Designing a small binder for a SnoaL-like protein

The site on this SnoaL-like domain-containing protein poses a problem of mixed chemistry. Methionines and a valine offer nonpolar surface, while acids, bases and small polar side chains lie around them in loops, strands and helices. A binder has to cover the oily part without burying charges that have no partner.

Target sequence: MTSGDFRRAAHVDFSLQEMADRVAIRELVDAYAYCADRRDANSQMALFTEDTDFQVYMDASSSQPAQHIQGRAALAPVFDELNVYEATMHFNGQSSTMLDGQNATGITYCLAHHLKVEGTRRSLMIAAIRYLDTFVKQDGVWYFSQRKLMVDWTETRALVTE

Starting design, a helical minibinder of 88 residues: HRRRRRLRRLARELIELIRDFFRRHGLNEQKFEYIEHYINRLARNGDDDTLEQIINKVKRILHMMPFKSDTEDELDELIEEFLRRHRQ

The predicted pose of the binder on its target:
């Protein structure tokens, strides 16, 4: 008699290779944030495939991205735009990955903090971001093949200067 | 209907103010084109937004852009002057 089995579905058993791939993808996602916060645009762009596709949506309801960059070679100047900020902190949160062999898709949540300082004035802008990502494994290394950066909302506040 | 026509006229004026700002500062044309499209969409969609509400939505998008502080202050002042001039 099989009726009445109330055990919840167990987690899917991951192979060792699948676990390694999931860890590597998480590290890739975090490396993007790390490179951005260190202003290392060259290392940041190297996380992407040569023919990558990068899109920024400043209004999640829009069908048109505010920036659409095609190709790895075009990414570093875009990433360098963060140099207007005194500091940034891209704090990654929950991340979900669907792995399919040498390919994967994922969504990662991020609170991106941007500090501006001018004289005695300090201001903080926090962007609530969802990254919608596609990944590919090439020669044993995972890369972003596409990243869509979706800003869901922002908050800006003045910080105490004393 | 008259409110909507006025808002469309004001939207065009706001777009030109922002276009001039982007050109004076050598800022990215694709980012300007996005702002232009966004403002036009707000003016067309028939929402009951006031001019102030539209301005606030536009400023939110602009403040996501990586401007230097003094450049952003100039932009904010231009937009606030626009709002004051047309609030009535």
């Amino acid at each position: 008699m099989t009726s009445g089995d109330f055990r919840r579905a167990a987690h899917v058993d991951f192979s060792l290779q699948e676990m390694a791939d999931r860890v590597a993808i998480r590290e890739l996602v975090d490396a993007y944030a790390y490179c951005a916060d260190r202003r290392d645009a060259n290392s940041q762009m190297a996380l992407f495939t040569e023919d990558t596709d990068f899109q920024v949506y400043m209004d999640a309801s829009s069908s048109q991205p505010a920036q659409h960059i095609q190709g790895r070679a075009a990414l570093a100047p875009v990433f360098d735009e963060l140099n207007v900020y005194e500091a940034t902190m891209h704090f990654n949160g929950q991340s979900s990955t669907m792995l399919d062999g040498q390919n994967a898709t994922g969504i990662t949540y991020c609170l991106a903090h941007h500090l501006k300082v001018e004289g005695t004035r300090r201001s903080l802008m926090i962007a609530a971001i969802r990254y919608l990502d596609t990944f590919v494994k090439q020669d044993g290394v995972w890369y972003f093949s596409q990243r869509k950066l979706m800003v869901d909302w922002t908050e800006t506040r003045a910080l105490v200067t004393e | 209907h008259r409110r909507r026509r006025r808002l469309r006229r004001l939207a065009r004026e706001l777009i030109e103010l922002i276009r001039d700002f982007f050109r004076r500062h050598g800022l990215n044309e694709q980012k300007f084109e996005y702002i232009e499209h966004y403002i036009n969409r707000l003016a067309r969609n028939g929402d009951d937004d006031t001019l102030e509400q539209i301005i606030n939505k536009v400023k939110r998008i602009l403040h996501m852009m990586p401007f230097k502080s003094d450049t952003e202050d100039e932009l904010d002042e231009l937009i606030e002057e626009f709002l004051r001039r047309h609030r009535q």

Structures and outcomes here are all computed, with the binding labels drawn from how predicted interfaces score and not from experiment. Each trial modifies the current lead, the best design so far, and is compared with it. Substitutions are always in the binder.

Trial 1. What happens with Y34F+M64F, in helices 2 and 3?

Prediction: The variant scores below the starting design, which stays the lead. Tyr34 lies against the target's Met58, Pro65 and Ala66 and hydrogen-bonds to the Asp59 backbone, while Met64 rests on target Met58, Val151 and Thr154. The variant cannot be placed reliably. Losing the hydroxyl or stiffening a flexible side chain could each be responsible.

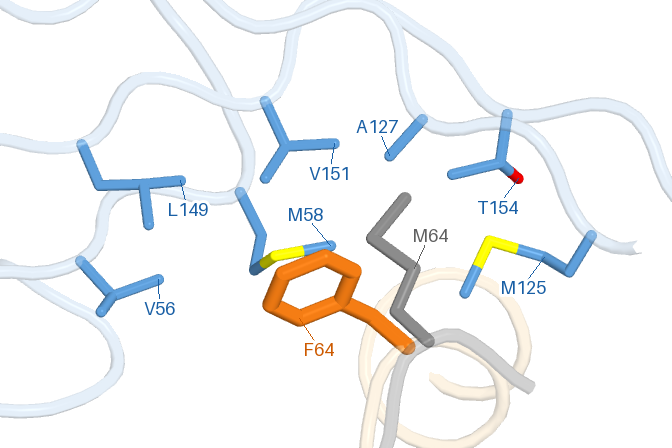
M64F near target Met58, Met125, Val151 and Thr154, with the old side chain gray, the new one orange and target residues blue. Each close-up shows one of several predicted models, with close polar atoms joined by dashes; the description keeps to bonds found in a majority of the models.

Trial 2. How does M65V+P66E, in the loop after helix 3, fare?

Prediction: It is predicted to bind far worse and is dropped. Met65 originally touches target Met58, and Pro66 sits against target Glu81 and Tyr85. No dependable arrangement emerges afterward. Valine has less reach, and glutamate may both loosen the loop and repel Glu81.

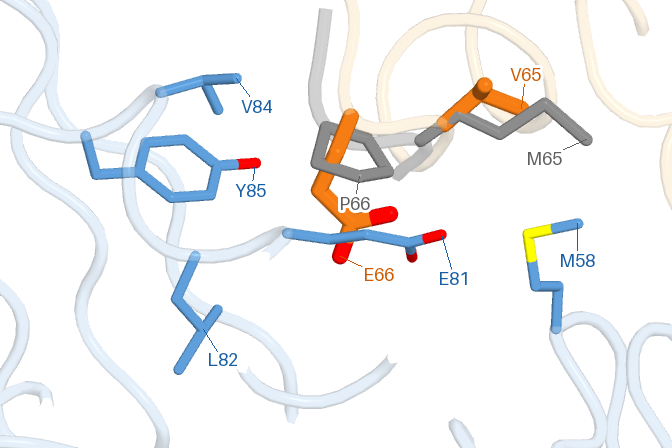
M65V+P66E beside target Met58, Glu81, Val84 and Tyr85.

Trial 3. What comes of R41E+F67I, in helix 2 and the same loop?

Prediction: The pair is predicted to boost binding greatly and becomes the current lead. Arg41 gives up a salt bridge with target Asp59, and Glu41 instead hydrogen-bonds to target Ser62 and Ser63, including the Ser63 backbone. A carboxylate is a natural acceptor for such hydroxyl and amide groups. Ile67 keeps the backbone hydrogen bond that Phe67 makes to target Lys116. Elsewhere, Tyr38 gains a hydrogen bond to Asp59 as Tyr34 loses its own, and Met64 reaches target Met125. The credit cannot be divided between the substitutions.

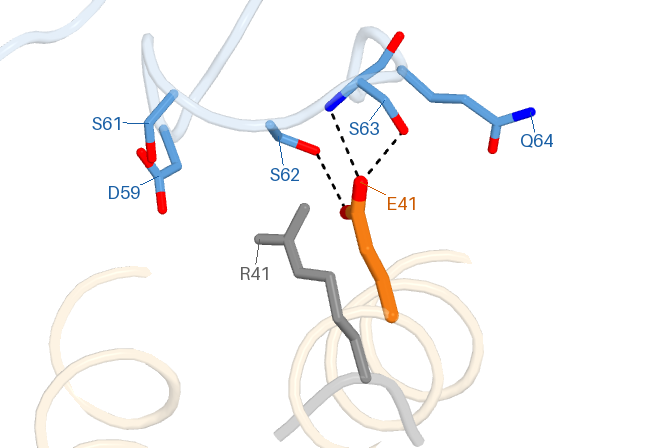
R41E beside target Asp59, Ser62, Ser63 and Gln64.

Trial 4. What does E41P do in helix 2?

Prediction: It scores far below the lead and is rejected. Glu41's bonds to the target serines give way to an uncertain placement of the binder. Proline's side chain cannot make those bonds and may also bend the helix.

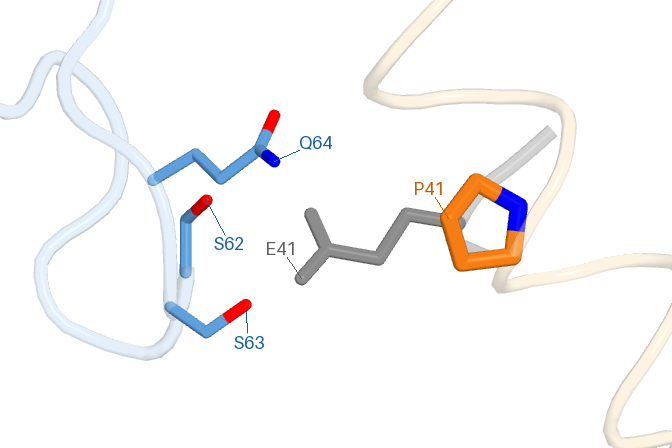
E41P near target Ser62, Ser63 and Gln64.

Trial 5. How does E72D+D73Y, in helix 4, compare?

Prediction: This variant is predicted to bind worse, so the lead stands. Glu72 only grazes target Lys116, whereas Asp72 forms a salt bridge with it but also approaches the like-charged target Glu118. Tyr73 trades Asp73's salt bridge with target Arg121 for packing against it. Both new residues make backbone hydrogen bonds with Glu118, while binder Ser69 loses its bonds there. The new contacts apparently do not repay the losses.

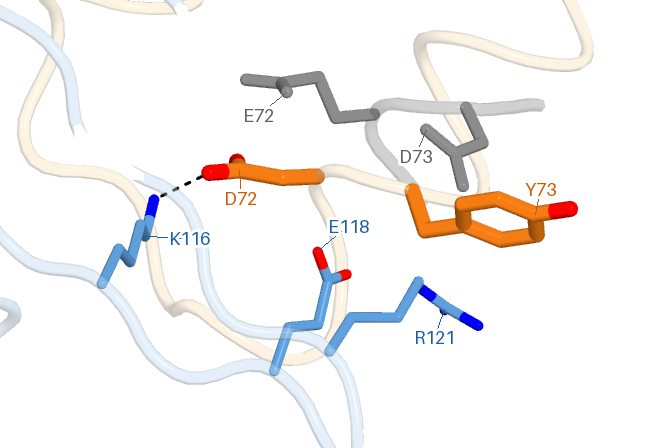
E72D+D73Y with target Lys116, Glu118 and Arg121.

Trial 6. What is the effect of K31M+E41Y, both in helix 2?

Prediction: It is predicted to diminish binding sharply and is discarded. Lys31's salt bridge to target Glu81 and Glu41's bonds to the serines are removed together, and no trustworthy complex results. Tyrosine may be too bulky for the serine loop, though it is not tested alone.

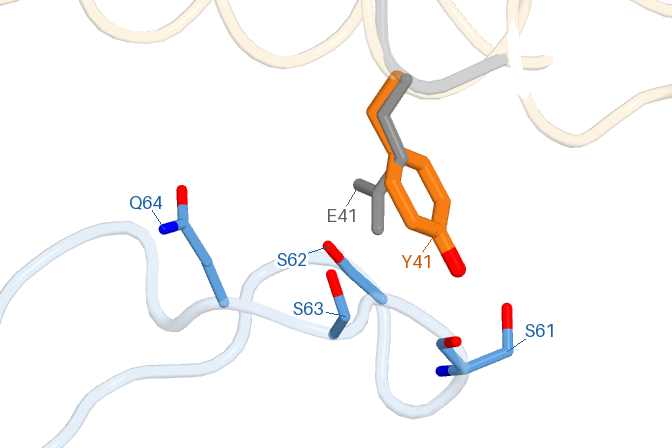
E41Y laid onto the earlier design's pose, near target Ser62, Ser63 and Gln64.

Trial 7. Where does Y38Q+I61R, in helices 2 and 3, leave the design?

Prediction: It scores far below the lead and goes no further. Tyr38 packs against and hydrogen-bonds to target Asp59, and Ile61 touches target Met58. With both replaced, the docking is unresolved. Losing the ring or putting a charge against methionine could explain this.

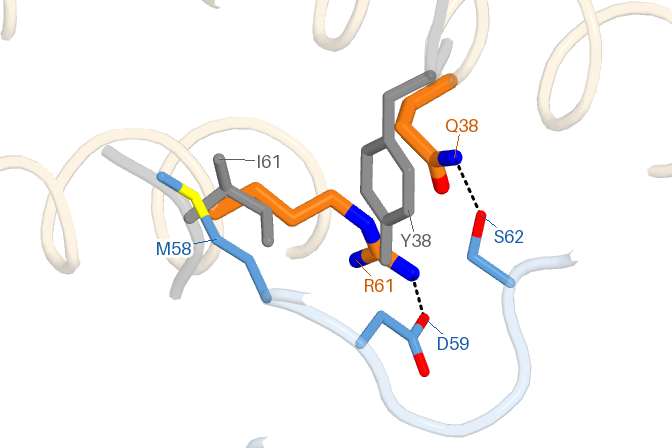
Y38Q+I61R beside target Met58, Asp59 and Ser62.

Trial 8. What follows from S69K, in helix 4?

Prediction: The variant is predicted to bind better and takes over as the current lead. Ser69 hydrogen-bonds to target Glu118 and touches Arg121. Lys69 gives up those bonds but lies along target Lys116, Val117, Glu118, Arg121 and Arg122. The wider coverage seems to outweigh having a like charge near Arg121. Binder His63 also gains packing and a hydrogen bond with target Thr156.

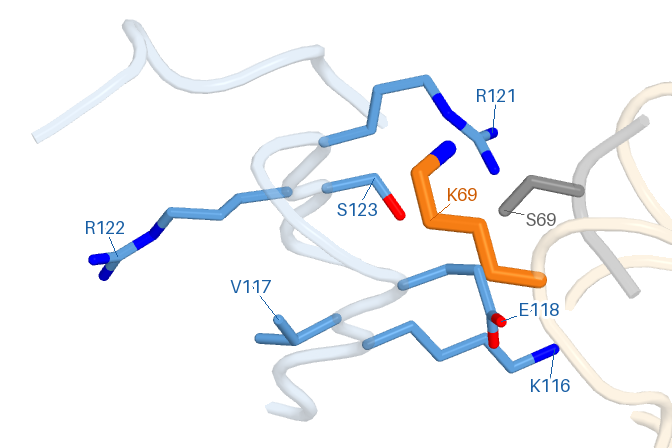
S69K among target Lys116, Val117, Glu118, Arg121 and Arg122.

Trial 9. How does M64I, in helix 3, turn out?

Prediction: It is predicted to diminish binding greatly and is not kept. Ile64 still touches target Met58, Val151 and Thr154 but misses Met125, which Met64 reaches. The neighboring His63 loses Thr156. A shorter, branched side chain probably fits this patch poorly despite being nonpolar.

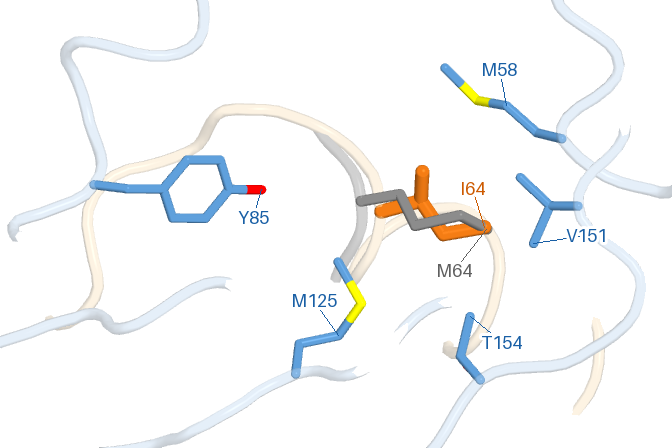
M64I against target Met58, Met125, Val151 and Thr154.

Trial 10. And M64A, at the same position?

Prediction: This scores far below the lead, and methionine stays. Ala64 only brushes target Met58, Tyr85, Met125 and Thr154, while binder Met65 loses Met58 and His63 loses Thr156. Together with the isoleucine result, this suggests that the patch needs methionine's length and flexibility.

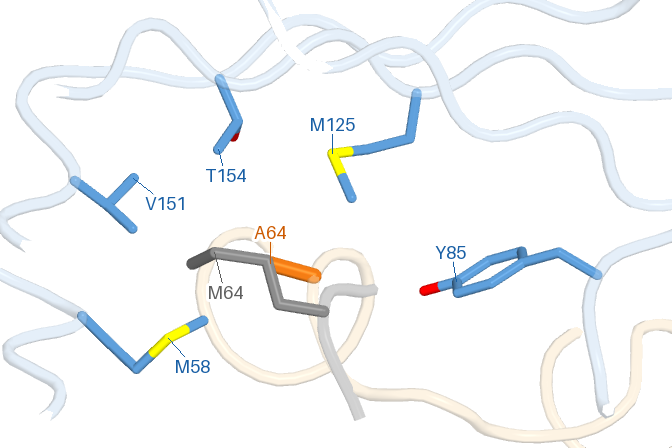
M64A near target Met58, Tyr85, Met125 and Thr154.

Trial 11. What does P66K do in the loop?

Prediction: The variant is predicted to bind far worse and is set aside. Pro66 rests on target Glu81 and Val84 in the lead, but the lysine version finds no convincing placement. Variants with either charge here have now lost ground, so proline's compact, rigid ring may be what matters.

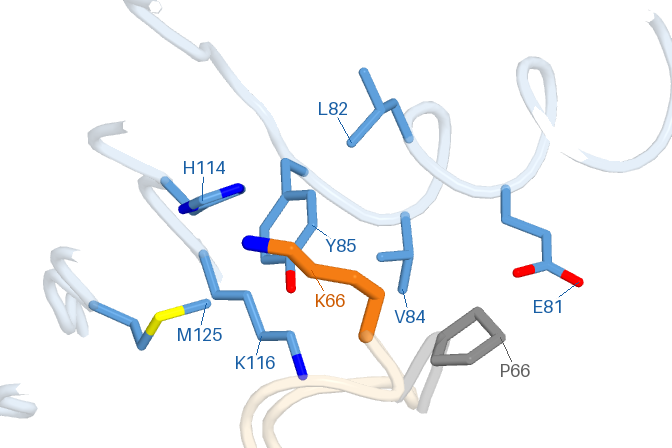
P66K laid onto the earlier design's pose, near target Glu81, Val84, Tyr85 and Lys116.

Trial 12. How does Y34V, in helix 2, perform?

Prediction: It scores far below the lead, which keeps its tyrosine. Tyr34 contacts target Ala66, and with valine the binder's position becomes uncertain. Valine has less reach and is less comfortable in a helix, either of which may contribute.

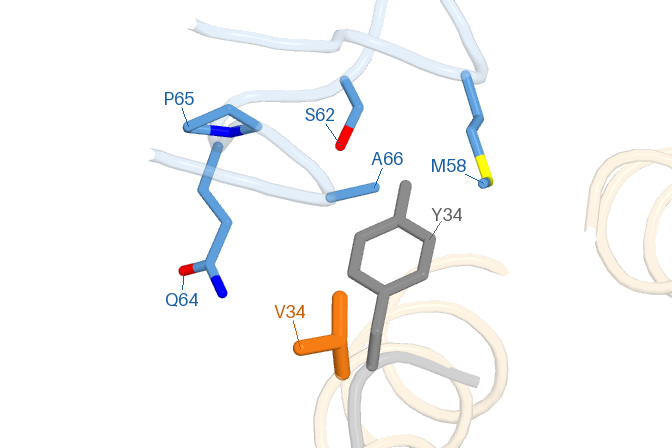
Y34V laid onto the earlier design's pose, near target Met58, Pro65 and Ala66.

Trial 13. What about D49Y+K69L, in an earlier loop and helix 4?

Prediction: The pair scores about level with the lead and is not adopted. Position 49 has no lasting target contact with either residue. Leu69 keeps lysine's packing on target Lys116, Glu118 and Arg121, exchanges Val117 and Arg122 for Ser123, and makes a backbone hydrogen bond with Glu118. His63 loses Thr156. A positive charge at 69 therefore looks dispensable in this setting.

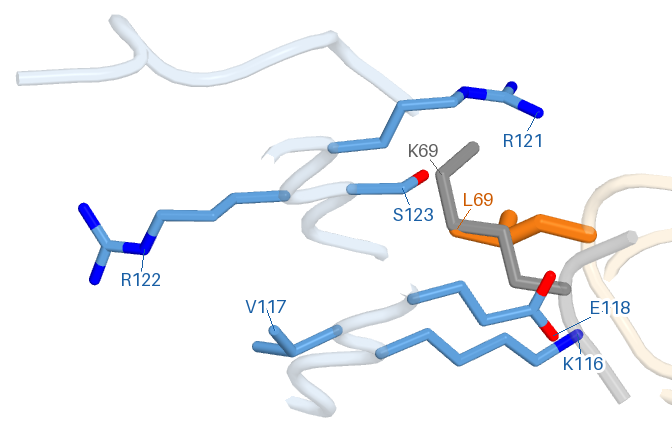
K69L among target Lys116, Glu118, Arg121 and Ser123.

Trial 14. What results from Y34I, in helix 2?

Prediction: It is predicted to diminish binding severely and is dropped. Tyr34's contact with target Ala66 gives way to no reliable complex. Since the phenylalanine-containing variant also falls short, both ring and hydroxyl may count, although the lead's modest contact does not explain so large a loss.

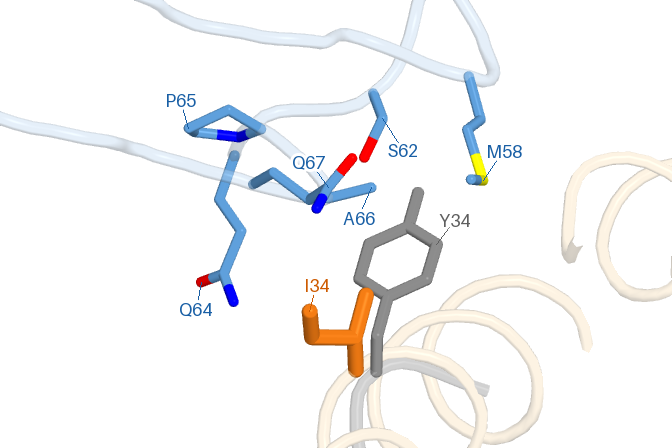
Y34I laid onto the earlier design's pose, near target Met58, Pro65, Ala66 and Gln67.

Trial 15. How does R60N, in helix 3, compare?

Prediction: It is predicted to boost binding and becomes the current lead. Arginine and asparagine both merely skim target Thr154, so the direct contact does not explain the gain. Binder His63 adds a backbone hydrogen bond with target Tyr85, hinting at a small shift in how the helix sits.

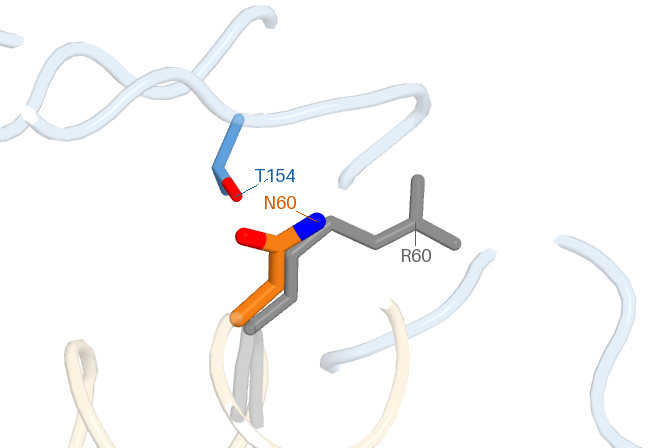
R60N near target Thr154.

Trial 16. What happens with K31Y+K69L, in helices 2 and 4?

Prediction: The variant is predicted to bind worse, and the lead is retained. Tyr31 replaces the salt bridge to target Glu81 with a hydrogen bond and packs against Glu81 and Met58. Leu69 again exchanges target Val117 and Arg122 for Ser123. Binder His63 loses its bond with Tyr85, which may contribute to the decline.

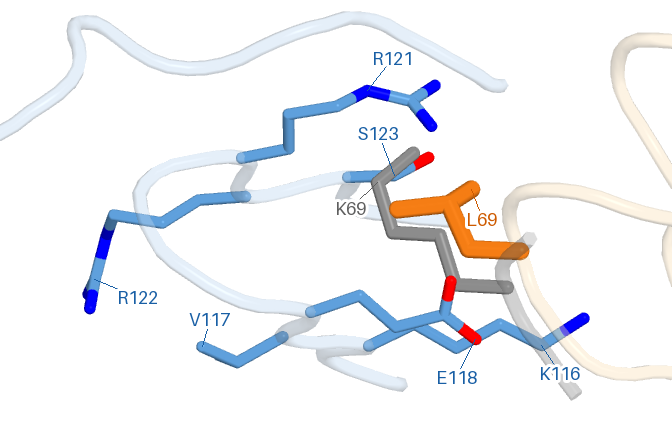
K69L beside target Lys116, Val117, Glu118, Arg121, Arg122 and Ser123.

Trial 17. How does N60T+K68M, in helix 3 and the following loop, fare?

Prediction: It scores far below the lead and is rejected. Thr60 presses more closely on target Thr154, and Met68 on target Val84, where the old residues barely reach. His63, however, loses Thr156. That loss also occurs without penalty in trial 13, so the contacts explain this drop only partly.

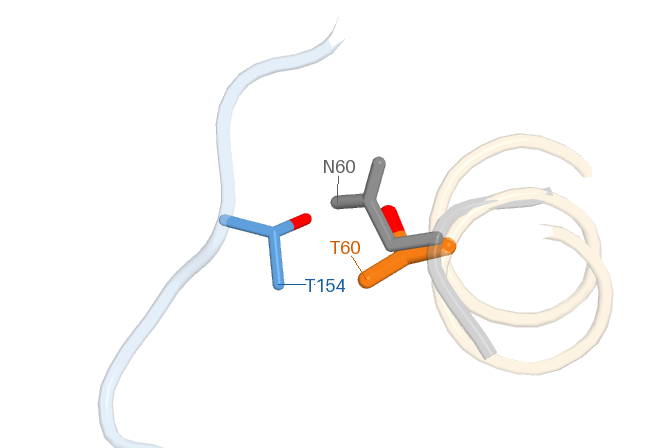
N60T near target Thr154.

Trial 18. What does K31Y do by itself?

Prediction: It scores about the same as the lead, so Lys31 stays. In place of the salt bridge, Tyr31 hydrogen-bonds to target Gln67 and Glu81 and packs against both and Met58, apparently an even trade. The decline in trial 16 thus probably comes from Leu69 or from the combination.

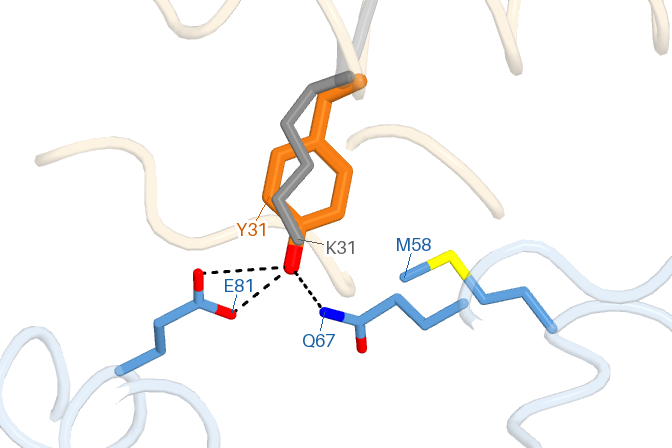
K31Y beside target Met58, Gln67 and Glu81.

The best design overall carries R41E+R60N+F67I+S69K. It scores far above the starting design, and its interface is predicted with confidence.

Final sequence: HRRRRRLRRLARELIELIRDFFRRHGLNEQKFEYIEHYINELARNGDDDTLEQIINKVKNILHMMPIKKDTEDELDELIEEFLRRHRQ

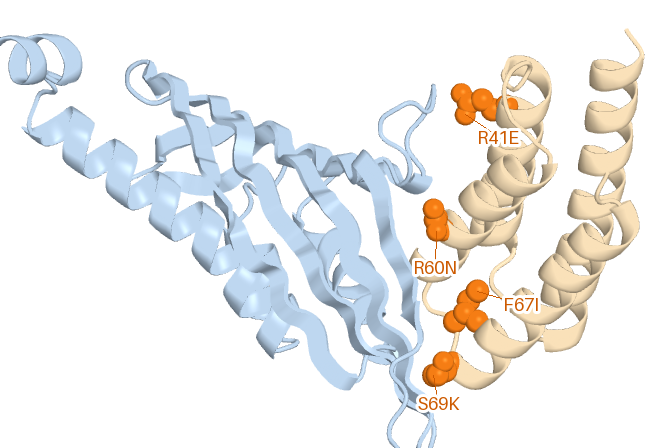
The whole final complex, with the target pale blue, the binder pale orange and side chains that differ from the start as orange spheres.

What does this target want from a binder? The predictions favor a nonpolar center, with a long, flexible methionine at binder position 64 spanning target Met58, Met125, Val151 and Thr154, and Ile61 and Met65 also covering Met58. Beside it, they favor a rigid Pro66 and keeping His63 within reach of target Tyr85 and Thr156. Asparagine is preferred to arginine at 60, for unclear reasons.

On helix 2, the predictions favor tyrosine at 34, Tyr38 against target Asp59, and Glu41 accepting hydrogen bonds from the serine loop, a gain seen only together with Ile67. Position 31 can meet target Glu81 with lysine or tyrosine. On helix 4, they favor a long side chain at 69, most consistently lysine, lying along the target from Lys116 to Arg122, with Glu72 and Asp73 pairing with target Lys116 and Arg121.

The changes to avoid, by these predictions, are shorter or branched residues at 64, aliphatic replacements at 34, proline at 41 and charged residues at 66. Closer packing at an edited position does not by itself signal better predicted binding.